Researcher: The target is a helix-turn-helix domain-containing protein from Pseudomonas.

Target sequence: MTVQDLLKALIDKGFLQREIAKEVGVTQPTIHRALKGSSVSYELGKAIERLVERVELAEQRDDNHGANDSPACHSEAVL

Starting antibody Fv, numbered sequentially along each chain: VH: QVQLKQSGPGLVQPSQSLSITCTVSGFSDQIIRAHWVRQSPGKGLEWLGVILLNDATDYNTPFTSRLSINKDNSKSQVFFKMNSLQSNDTAIYYCARTRGFSRGGFQYWGQGTLVTVSA VL: DILLTQSPVILSVSPGERVSFSCRASQSVEEYLHWYQQRTNGSPRLLIKYAEDLADGIPSRFSGSGSGTDFTLSINSVESEDIADYYCQQNYDEEQTFGAGTKLELK

Structure prediction before any mutation:
């Protein structure tokens, strides 16, 4: 998956661009450009990958506790 | 089930600080997000800010200089602090959270903490 | 900030009537518009998420519609327990906002 794909997945889960920027330590315009397909530094790419891994782990733990608190795509994820 | 329990009501003198603790219970050890919202007669419901998964915070612009949100996952607690309170900060303060990471609104709310700033 | 304008300020209805609540956004919020009920002395209760999706535990007499700037909450047959204030909220953009509310009362 590209960094652009990972960012789109975070947006679909419910993150705002500003929230992603704060979680990975960059500015919101940097995230905006990456979402539009601009190249990202190796360090930023790895930070985004790590964030996605943490988010997925957190969702998996909620599922393991029987919690039904996983984000889904609004309206499109039904069925 | 997720439950949010807030520390009790407060009477605050002008220019003093407000502190509220929200204790999260029900399943997960990790506080993935927590929002704060207040409700006042003058301004209705106002979103104040959020603390995120990596402890980053995002505050509503008017509150940036006097608001501090922190959390301690080992205690399942979120800490809300606001400085320099004035009479128009009298409100009910809520902790709230979405279902997971979704943007589907606040499924879970604390019981609210009435804060009165003496005139 | 995105302004949410709710109308009317007060709705007075008889039990069993259908009622509709209006929320208009100052700019498009797409589907990121949510509805809450608040009874006297209670915390807000999520009714509708993403403009149209019923939240967990909410009776099917509640429904939502709209997208972009114009949104409607409806109760198809009002019950006495529905006496409350109703608020819309957007979280489309970074600075989440709420409408001023509509009070539902019985005649």
């Amino acid at each position: 998956m590209t960094v652009q794909d990972l960012l789109k997945a975070l947006i679909d889960k419910g993150f705002l661009q500003r929230e992603i920027a704060k979680e990975v330590g960059v500015t919101q315009p940097t995230i905006h450009r990456a979402l539009k397909g601009s190249s990202v530094s190796y360090e930023l790419g790895k930070a985004i990958e790590r964030l996605v891994e943490r988010v997925e782990l957190a969702e998996q733990r909620d599922d393991n506790h029987g919690a039904n608190d996983s984000p889904a795509c609004h309206s499109e994820a039904v069925l | 089930q997720v439950q949010l329990k807030q520390s009790g009501p407060g009477l605050v003198q002008p220019s003093q600080s407000l502190s509220i603790t929200c204790t999260v219970s029900g399943f997960s050890d990790q506080i993935i997000r927590a929002h704060w919202v207040r409700q006042s007669p003058g301004k209705g419901l106002e979103w104040l800010g959020v603390i995120l998964l990596n402890d980053a915070t995002d505050y509503n612009t008017p509150f940036t200089s006097r608001l501090s949100i922190n959390k301690d996952n080992s205690k399942s607690q979120v800490f809300f602090k606001m400085n320099s309170l004035q009479s128009n900060d009298t409100a009910i303060y809520y902790c709230a959270r979405t279902r997971g990471f979704s943007r589907g609104g606040f499924q879970y709310w604390g019981q609210g903490t009435l804060v009165t700033v003496s005139a | 900030d995105i302004l949410l304008t709710q109308s009317p300020v007060i709705l007075s209805v008889s039990p069993g009537e259908r009622v509709s609540f209006s929320c208009r956004a100052s700019q498009s919020v797409e589907e990121y518009l949510h509805w809450y009920q608040q009874r006297t002395n209670g915390s807000p209760r999520l009714l509708i998420k993403y403009a149209e999706d019923l939240a967990d535990g909410i009776p099917s007499r509640f429904s939502g519609s709209g997208s972009g700037t114009d949104f409607t909450l409806s109760i198809n047959s009002v019950e006495s327990e529905d006496i409350a204030d109703y608020y819309c909220q957007q979280n489309y953009d970074e600075e989440q906002t709420f409408g001023a509310g509509t009070k539902l009362e019985l005649k």

Modeller: Every structure, and every gain, loss or tie in binding, is a computed estimate rather than a measurement.

Researcher: What is heavy Ile32Tyr likely to do to binding?

Modeller: Likely enhance it. In CDR-H1, isoleucine only grazes target Ala58. Tyrosine packs against it and adds a hydroxyl that hydrogen-bonds to target Asp62, so both ring and polar tip probably help. The pose shifts, and heavy Asp29 gains a salt bridge with target Arg61. This mutant becomes the running best.

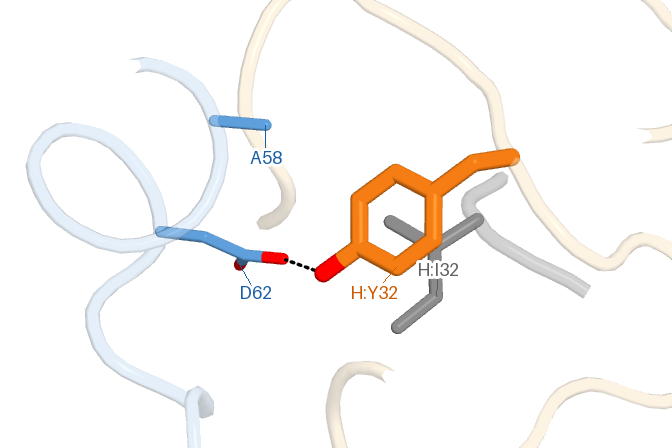
Heavy Ile32Tyr beside target Ala58 and Asp62, with the old side chain gray, the new one orange and target residues blue. These views use one predicted model apiece and draw its polar contacts as dashes; the text counts only contacts that most of the models share.

Researcher: Does the mutant with heavy Ser28Asp, heavy Arg33Leu and light Asp53Met bind less well than the running best?

Modeller: Yes, far less well, by prediction. Heavy Arg33 in CDR-H1 forms a salt bridge with target Glu19 and a hydrogen bond to the target's Gly14 backbone, and leucine can make neither. Heavy Asp28 keeps contact with target Arg61 but loses Asp62, while light position 53 stays marginal. Losing the arginine is the likeliest cause, though it isn't isolated.

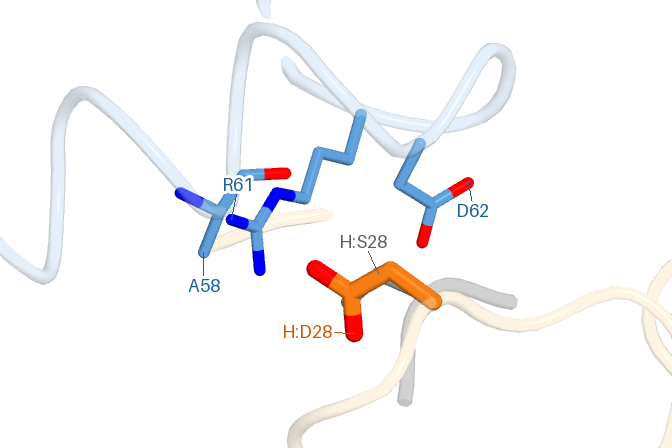
Heavy Ser28Asp with target Ala58, Arg61 and Asp62.

Researcher: Is heavy Leu53Phe with light Glu31Pro and Tyr32Phe an upgrade or a downgrade?

Modeller: A predicted downgrade. In CDR-H2, phenylalanine keeps leucine's contacts and also reaches target Leu51 and Ala58, while light Pro31 in CDR-L1 meets target His74. But the pose moves, breaking heavy Asp58's salt bridge with target Arg18 and heavy Gln30's hydrogen bond to target Arg54. The extra packing may not repay those losses.

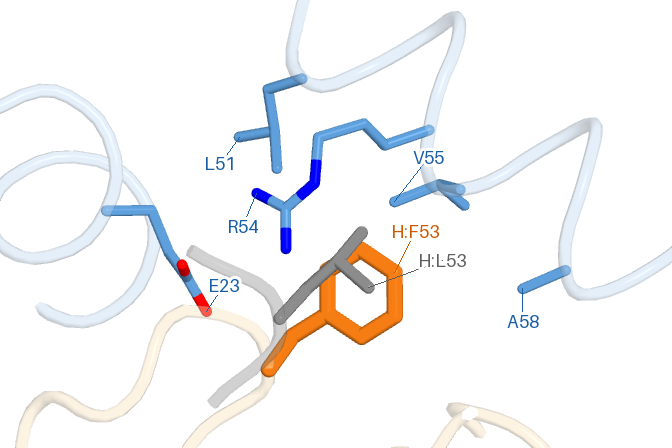
Heavy Leu53Phe with target Glu23, Leu51, Arg54, Val55 and Ala58.

Researcher: Would you keep or drop the mutant with heavy Ile31Asp and Gly104His?

Modeller: Drop it; predicted binding suffers badly. Neither original residue holds a steady target contact, and the mutant has no reliable placement, so contacts can't explain this. Glycine may permit a CDR-H3 shape that histidine cannot, but either edit could be responsible.

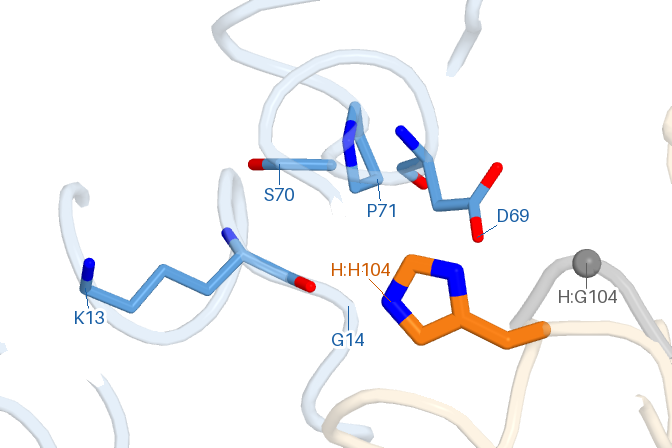
Heavy Gly104His, laid onto the earlier design's pose, with target Lys13, Gly14, Asp69, Ser70 and Pro71.

Researcher: I'm curious whether heavy Leu52Arg with light Tyr32Phe and Asp56Lys holds the target more firmly than the running best.

Modeller: No, much less firmly in the prediction, with no trustworthy pose. Heavy Leu52 in CDR-H2 lies against target Glu19 and Glu23, and neither light position has a steady contact. Arginine might seem to suit those acids, but target Arg18 and Lys22 are nearby too. Crowding or repulsion is plausible, though the edits can't be separated.

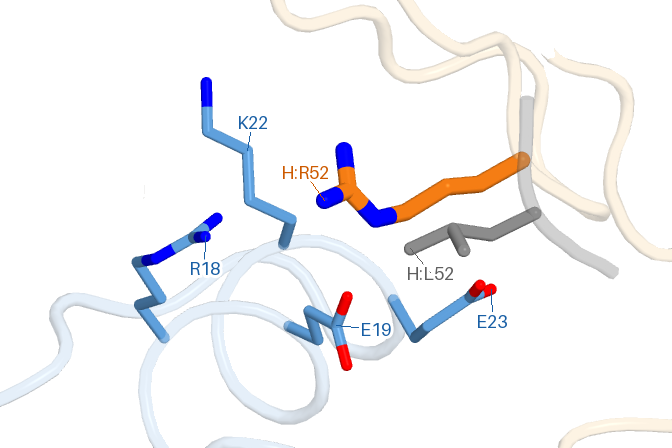
Heavy Leu52Arg with target Arg18, Glu19, Lys22 and Glu23.

Researcher: What are heavy Tyr32Trp and Leu53Phe likely to do together?

Modeller: Likely diminish binding sharply, and the complex can't be placed with confidence. Tryptophan lacks the hydroxyl that heavy Tyr32 offers target Asp62, and phenylalanine adds bulk where heavy Leu53 meets target Arg54 and Val55. Two larger rings may be too much against the same helix.

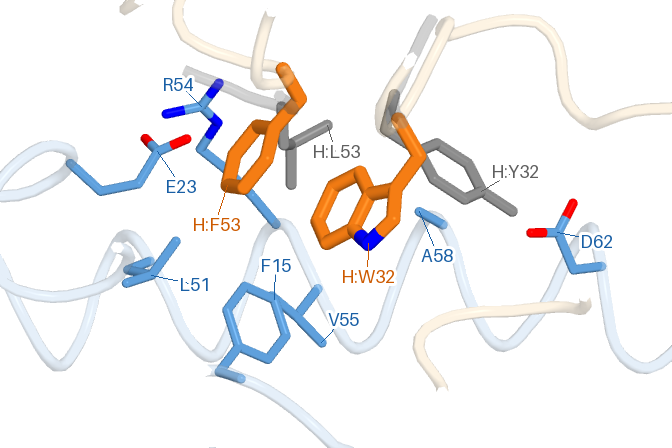
Heavy Leu53Phe and Tyr32Trp with target Phe15, Glu23, Leu51, Arg54, Val55, Ala58 and Asp62.

Researcher: Does the mutant with heavy Arg33Asp and light Asp53Glu bind less well than the running best?

Modeller: Yes, it is predicted to bind far less well, and no dependable pose emerges. The light edit is conservative and sits at the fringe, near target His74. The heavy edit replaces the positive partner of target Glu19 with a negative charge, making it the stronger suspect.

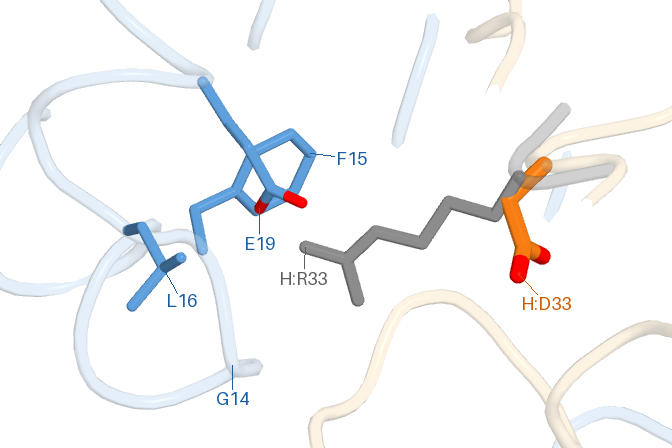
Heavy Arg33Asp, laid onto the earlier design's pose, with target Gly14, Phe15, Leu16 and Glu19.

Researcher: Is heavy Asp55Gly an upgrade or a downgrade?

Modeller: Neither; the prediction is a sideways move. This CDR-H2 aspartate only brushes target Glu23, and glycine makes no lasting contact. As the pose adjusts, heavy Asn54 trades a hydrogen bond to target Arg54 for one to the target's Lys22 backbone. The side chain seems dispensable, but the running best stays.

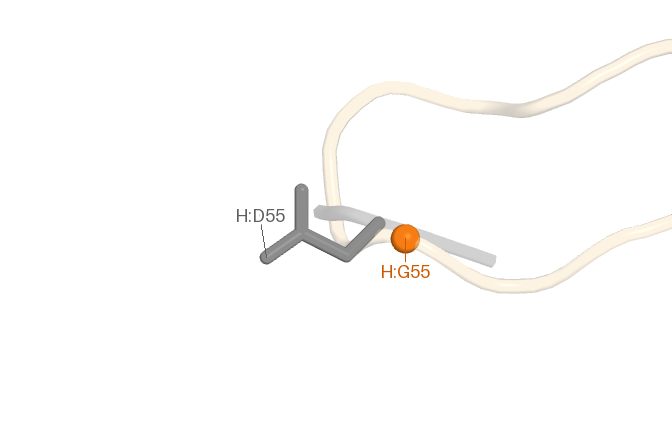
Heavy Asp55Gly, with no target residue close enough to be drawn.

Researcher: Would you keep or drop heavy Tyr32Ile, Arg33His and Tyr108Ser as a set?

Modeller: Drop it; modelled binding suffers. Heavy Ile32 gives up tyrosine's hold on target Ala58 and Asp62. Heavy His33 rests on target Phe15 but loses arginine's bonds to Gly14 and Glu19. In CDR-H3, heavy Ser108 loses tyrosine's packing and hydrogen bond with target Asn64. Each edit removes a polar link, so all may contribute.

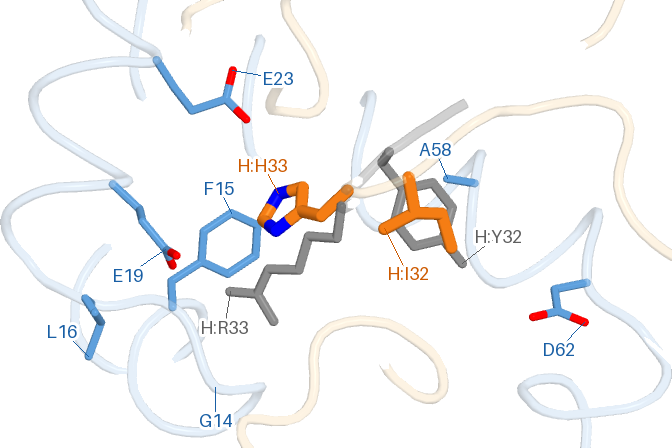
Heavy Arg33His and Tyr32Ile with target Gly14, Phe15, Leu16, Glu19, Glu23, Ala58 and Asp62.

Researcher: I'm curious whether heavy Ser28Trp, Asn54Arg and Phe101Gln together leave the target more firmly bound.

Modeller: No, far less firmly by prediction, with the pose left unresolved. Heavy Phe101 in CDR-H3 covers target Phe15, Val55, Ala58 and Glu59, a largely nonpolar patch that should suit glutamine poorly. Heavy Asn54 hydrogen-bonds to target Glu23 and Arg54, where arginine would face a like charge. Tryptophan also adds bulk beside target Arg61 and Asp62. Any of these could matter.

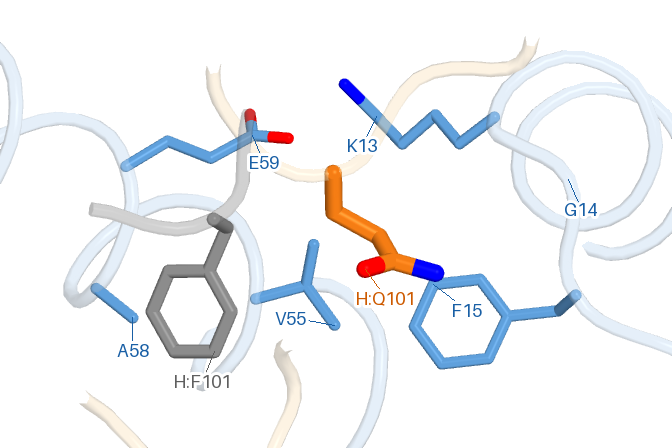
Heavy Phe101Gln with target Lys13, Gly14, Phe15, Val55, Ala58 and Glu59.

Researcher: What is heavy Ile31Asp likely to do on its own?

Modeller: Likely diminish binding. Where isoleucine has no steady contact, this CDR-H1 aspartate forms salt bridges with target Arg54 and Arg61. However, the pose shifts, heavy Asp29 loses its bridge to target Arg61, and heavy Gln30 loses its hydrogen bond to target Arg54. The new acid may simply take its neighbours' partners.

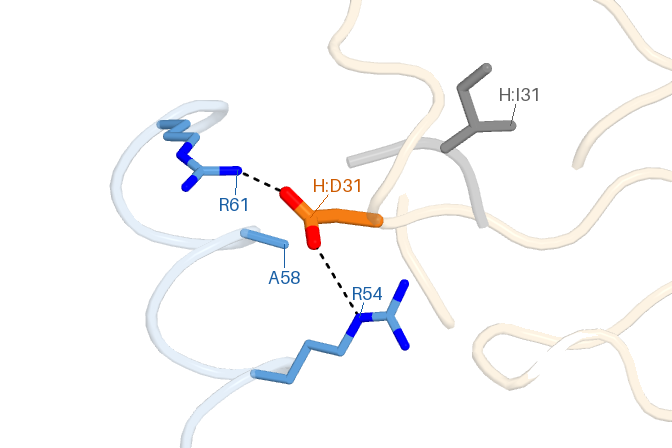
Heavy Ile31Asp with target Arg54, Ala58 and Arg61.

Researcher: Does the mutant with heavy Ser102Tyr and light Glu94Asn bind less well than the running best?

Modeller: No, about as well in the prediction. In CDR-H3, serine only skims target Lys13 and Asp69. Tyrosine packs on both, plus target Gly66 and Ser70, and adds a backbone hydrogen bond with Lys13. Light position 94 in CDR-L3 stays against target Arg18. The added contacts bring no evident net gain, so neither edit is kept.

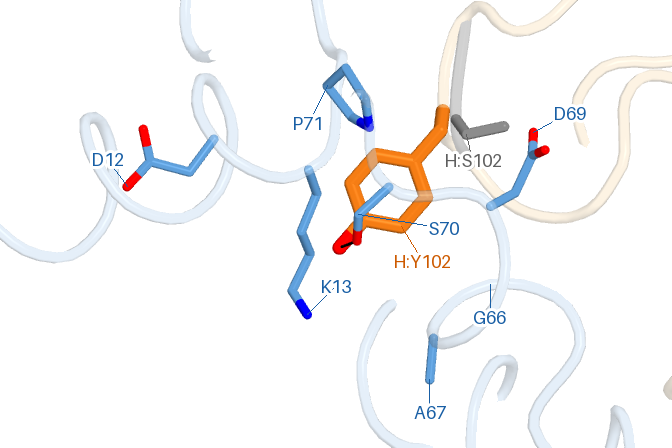
Heavy Ser102Tyr with target Asp12, Lys13, Gly66, Ala67, Asp69, Ser70 and Pro71.

Researcher: Is heavy Ser28Ile with heavy Ala56Pro and Asp58Thr an upgrade or a downgrade?

Modeller: A predicted upgrade. Heavy Ile28 keeps contact with target Asp62 but leaves Arg61. Heavy Pro56 extends alanine's packing from target Lys22 to Glu23 and may stiffen CDR-H2. Heavy Thr58 gives up a salt bridge with target Arg18 but hydrogen-bonds to Lys22, which also gains a salt bridge with light Glu94 in the shifted pose. No single edit can take the credit, and all three enter the running best.

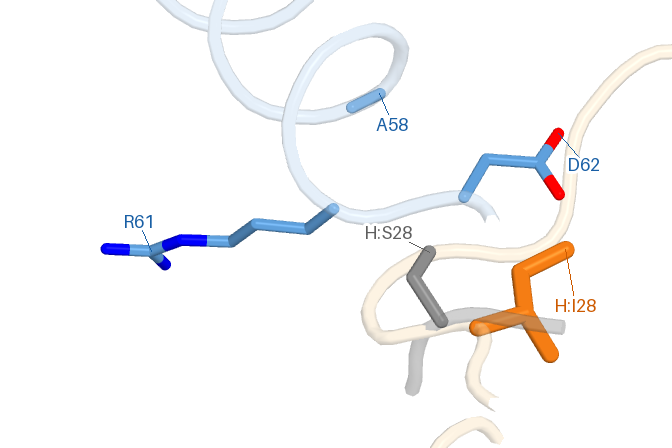
Heavy Ser28Ile with target Ala58, Arg61 and Asp62.

Researcher: Would you keep or drop heavy Phe101Leu?

Modeller: Drop it; predicted binding falls steeply. Leucine holds on to target Val55 and picks up Lys13, but loses Phe15, Ala58 and Glu59. As the only edit, it suggests that being hydrophobic isn't enough here: the patch seems to need a broad, flat ring.

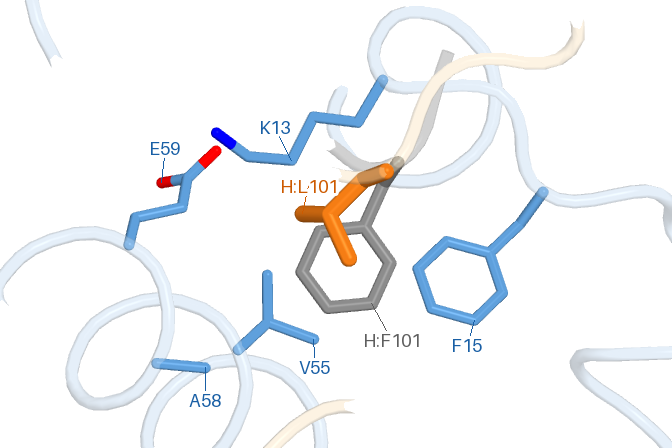
Heavy Phe101Leu with target Lys13, Phe15, Val55, Ala58 and Glu59.

Researcher: I'm curious whether heavy Leu52His with light Glu30Thr grips the target more firmly than the running best.

Modeller: No, its computed grip is far weaker. Histidine keeps leucine's contact with target Glu19 but loses Glu23, and heavy Arg33 loses its hydrogen bond to the target's Gly14 backbone. In CDR-L1, threonine gives up glutamate's hydrogen bond to target Ser75. Both heavy position 52 replacements fare badly, hinting that leucine fits best, though neither comes alone.

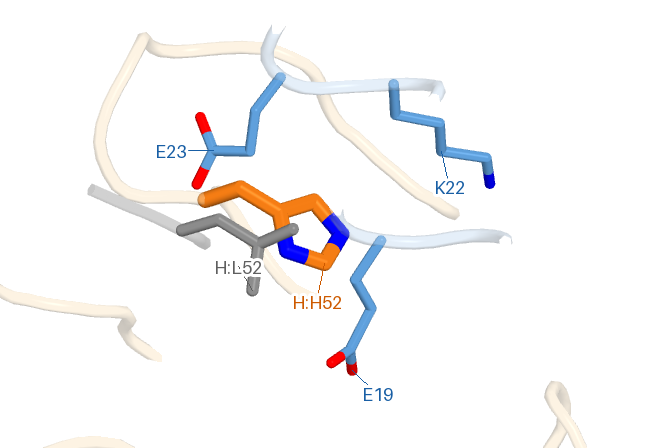
Heavy Leu52His with target Glu19, Lys22 and Glu23.

Researcher: What is heavy Leu53Ile likely to do to binding?

Modeller: Likely nothing much. Isoleucine keeps the backbone hydrogen bond to target Glu23 and the packing on Arg54, and exchanges target Val55 for Phe15, Glu23 and Leu51. Heavy Arg33 loses its bond to target Gly14, while heavy Arg99 gains one to Gly66. Either aliphatic side chain seems to fit, and leucine stays.

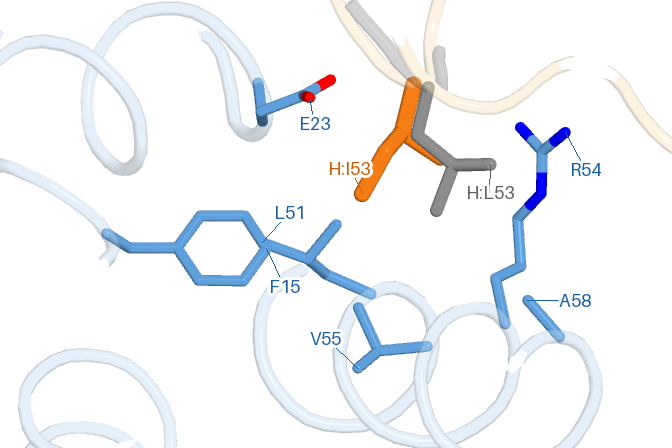
Heavy Leu53Ile with target Phe15, Glu23, Leu51, Arg54, Val55 and Ala58.

Researcher: Does the mutant with heavy Ile31Asp and Ser102Gly bind less well than the running best?

Modeller: No, it is predicted to bind better and becomes the running best. Heavy Asp31 again bridges target Arg54 and Arg61, but now heavy Asp29 also has its salt bridge with Arg61. Glycine gives up serine's hydrogen bond to target Asp69 and may let CDR-H3 relax. Since Ile31Asp alone hurts the earlier design, the gain could come from the glycine, the edits adopted since, or their combination.

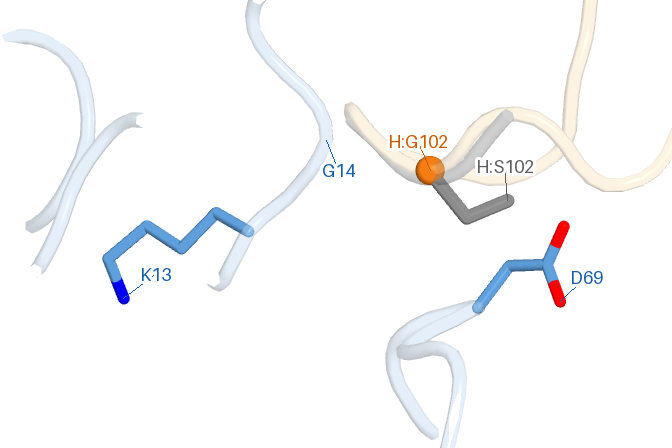
Heavy Ser102Gly with target Lys13, Gly14 and Asp69.

Researcher: Is heavy Asp55Tyr with heavy Gly102Ser and Arg103Thr an upgrade or a downgrade?

Modeller: A large predicted downgrade, without a credible pose. Heavy Arg103 lies along target Gly14 and Leu16, which the shorter threonine may not reach. Serine undoes the recent glycine edit, and tyrosine adds bulk at a position with no steady contact. The cause can't be pinned on one edit.

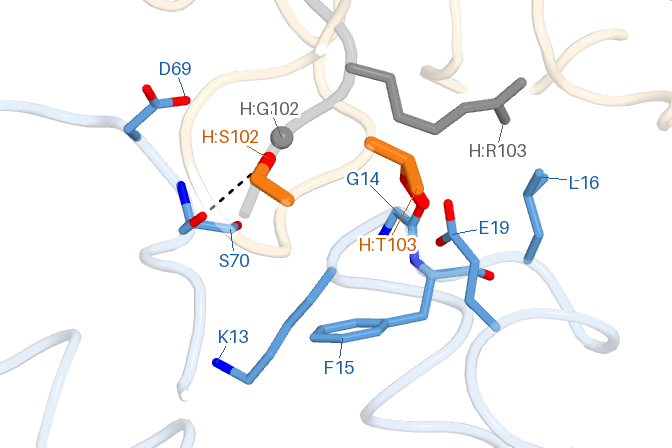
Heavy Arg103Thr and Gly102Ser with target Lys13, Gly14, Phe15, Leu16, Glu19, Asp69 and Ser70.

Researcher: Which design comes out best overall?

Modeller: The one carrying heavy Ser28Ile, Ile31Asp, Ile32Tyr, Ala56Pro, Asp58Thr and Ser102Gly, with the light chain unchanged. It is predicted to bind far better than the start, with a confidently modelled interface.

Final sequences: VH: QVQLKQSGPGLVQPSQSLSITCTVSGFIDQDYRAHWVRQSPGKGLEWLGVILLNDPTTYNTPFTSRLSINKDNSKSQVFFKMNSLQSNDTAIYYCARTRGFGRGGFQYWGQGTLVTVSA VL: DILLTQSPVILSVSPGERVSFSCRASQSVEEYLHWYQQRTNGSPRLLIKYAEDLADGIPSRFSGSGSGTDFTLSINSVESEDIADYYCQQNYDEEQTFGAGTKLELK

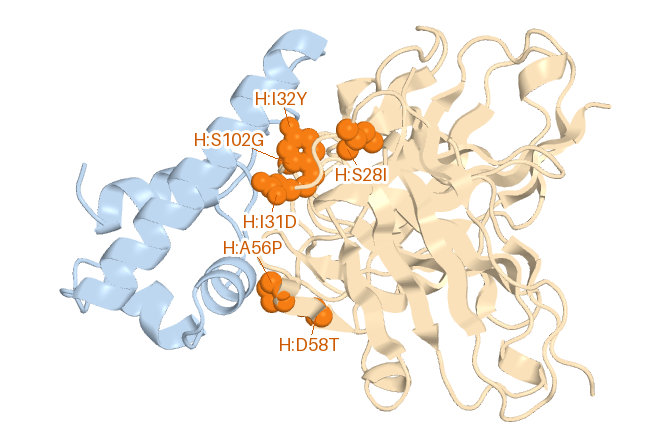
The whole final complex, with the target pale blue, the binder pale orange and side chains that differ from the start as orange spheres.

Researcher: What does this target want from a binder?

Modeller: Most clearly, the predictions favor phenylalanine at heavy 101, spanning target Phe15, Val55, Ala58 and Glu59, and tyrosine at heavy 32, hydrogen-bonding to target Asp62. They also favor arginine at heavy 33 for target Glu19 and Gly14, although it is only ever replaced alongside other edits.

Along the target's Glu19 to Glu23 stretch, they favor leucine at heavy 52, leucine or isoleucine at 53, asparagine at 54, and proline and threonine at 56 and 58. Acids at heavy 29 and 31 pair with target Arg61, and the latter also with Arg54, though its benefit depends on the surrounding design. Heavy Arg103 covers target Gly14 and Leu16, while light Asp93, Glu94 and Lys49 complement target Arg18, Lys22 and Asp69, respectively.

The predictions argue against shrinking the ring at heavy 101 and, less directly, against removing the positive charge at heavy 33 or adding bulk at heavy 52 and 53. Above all, they favor new contacts that leave the existing polar links intact.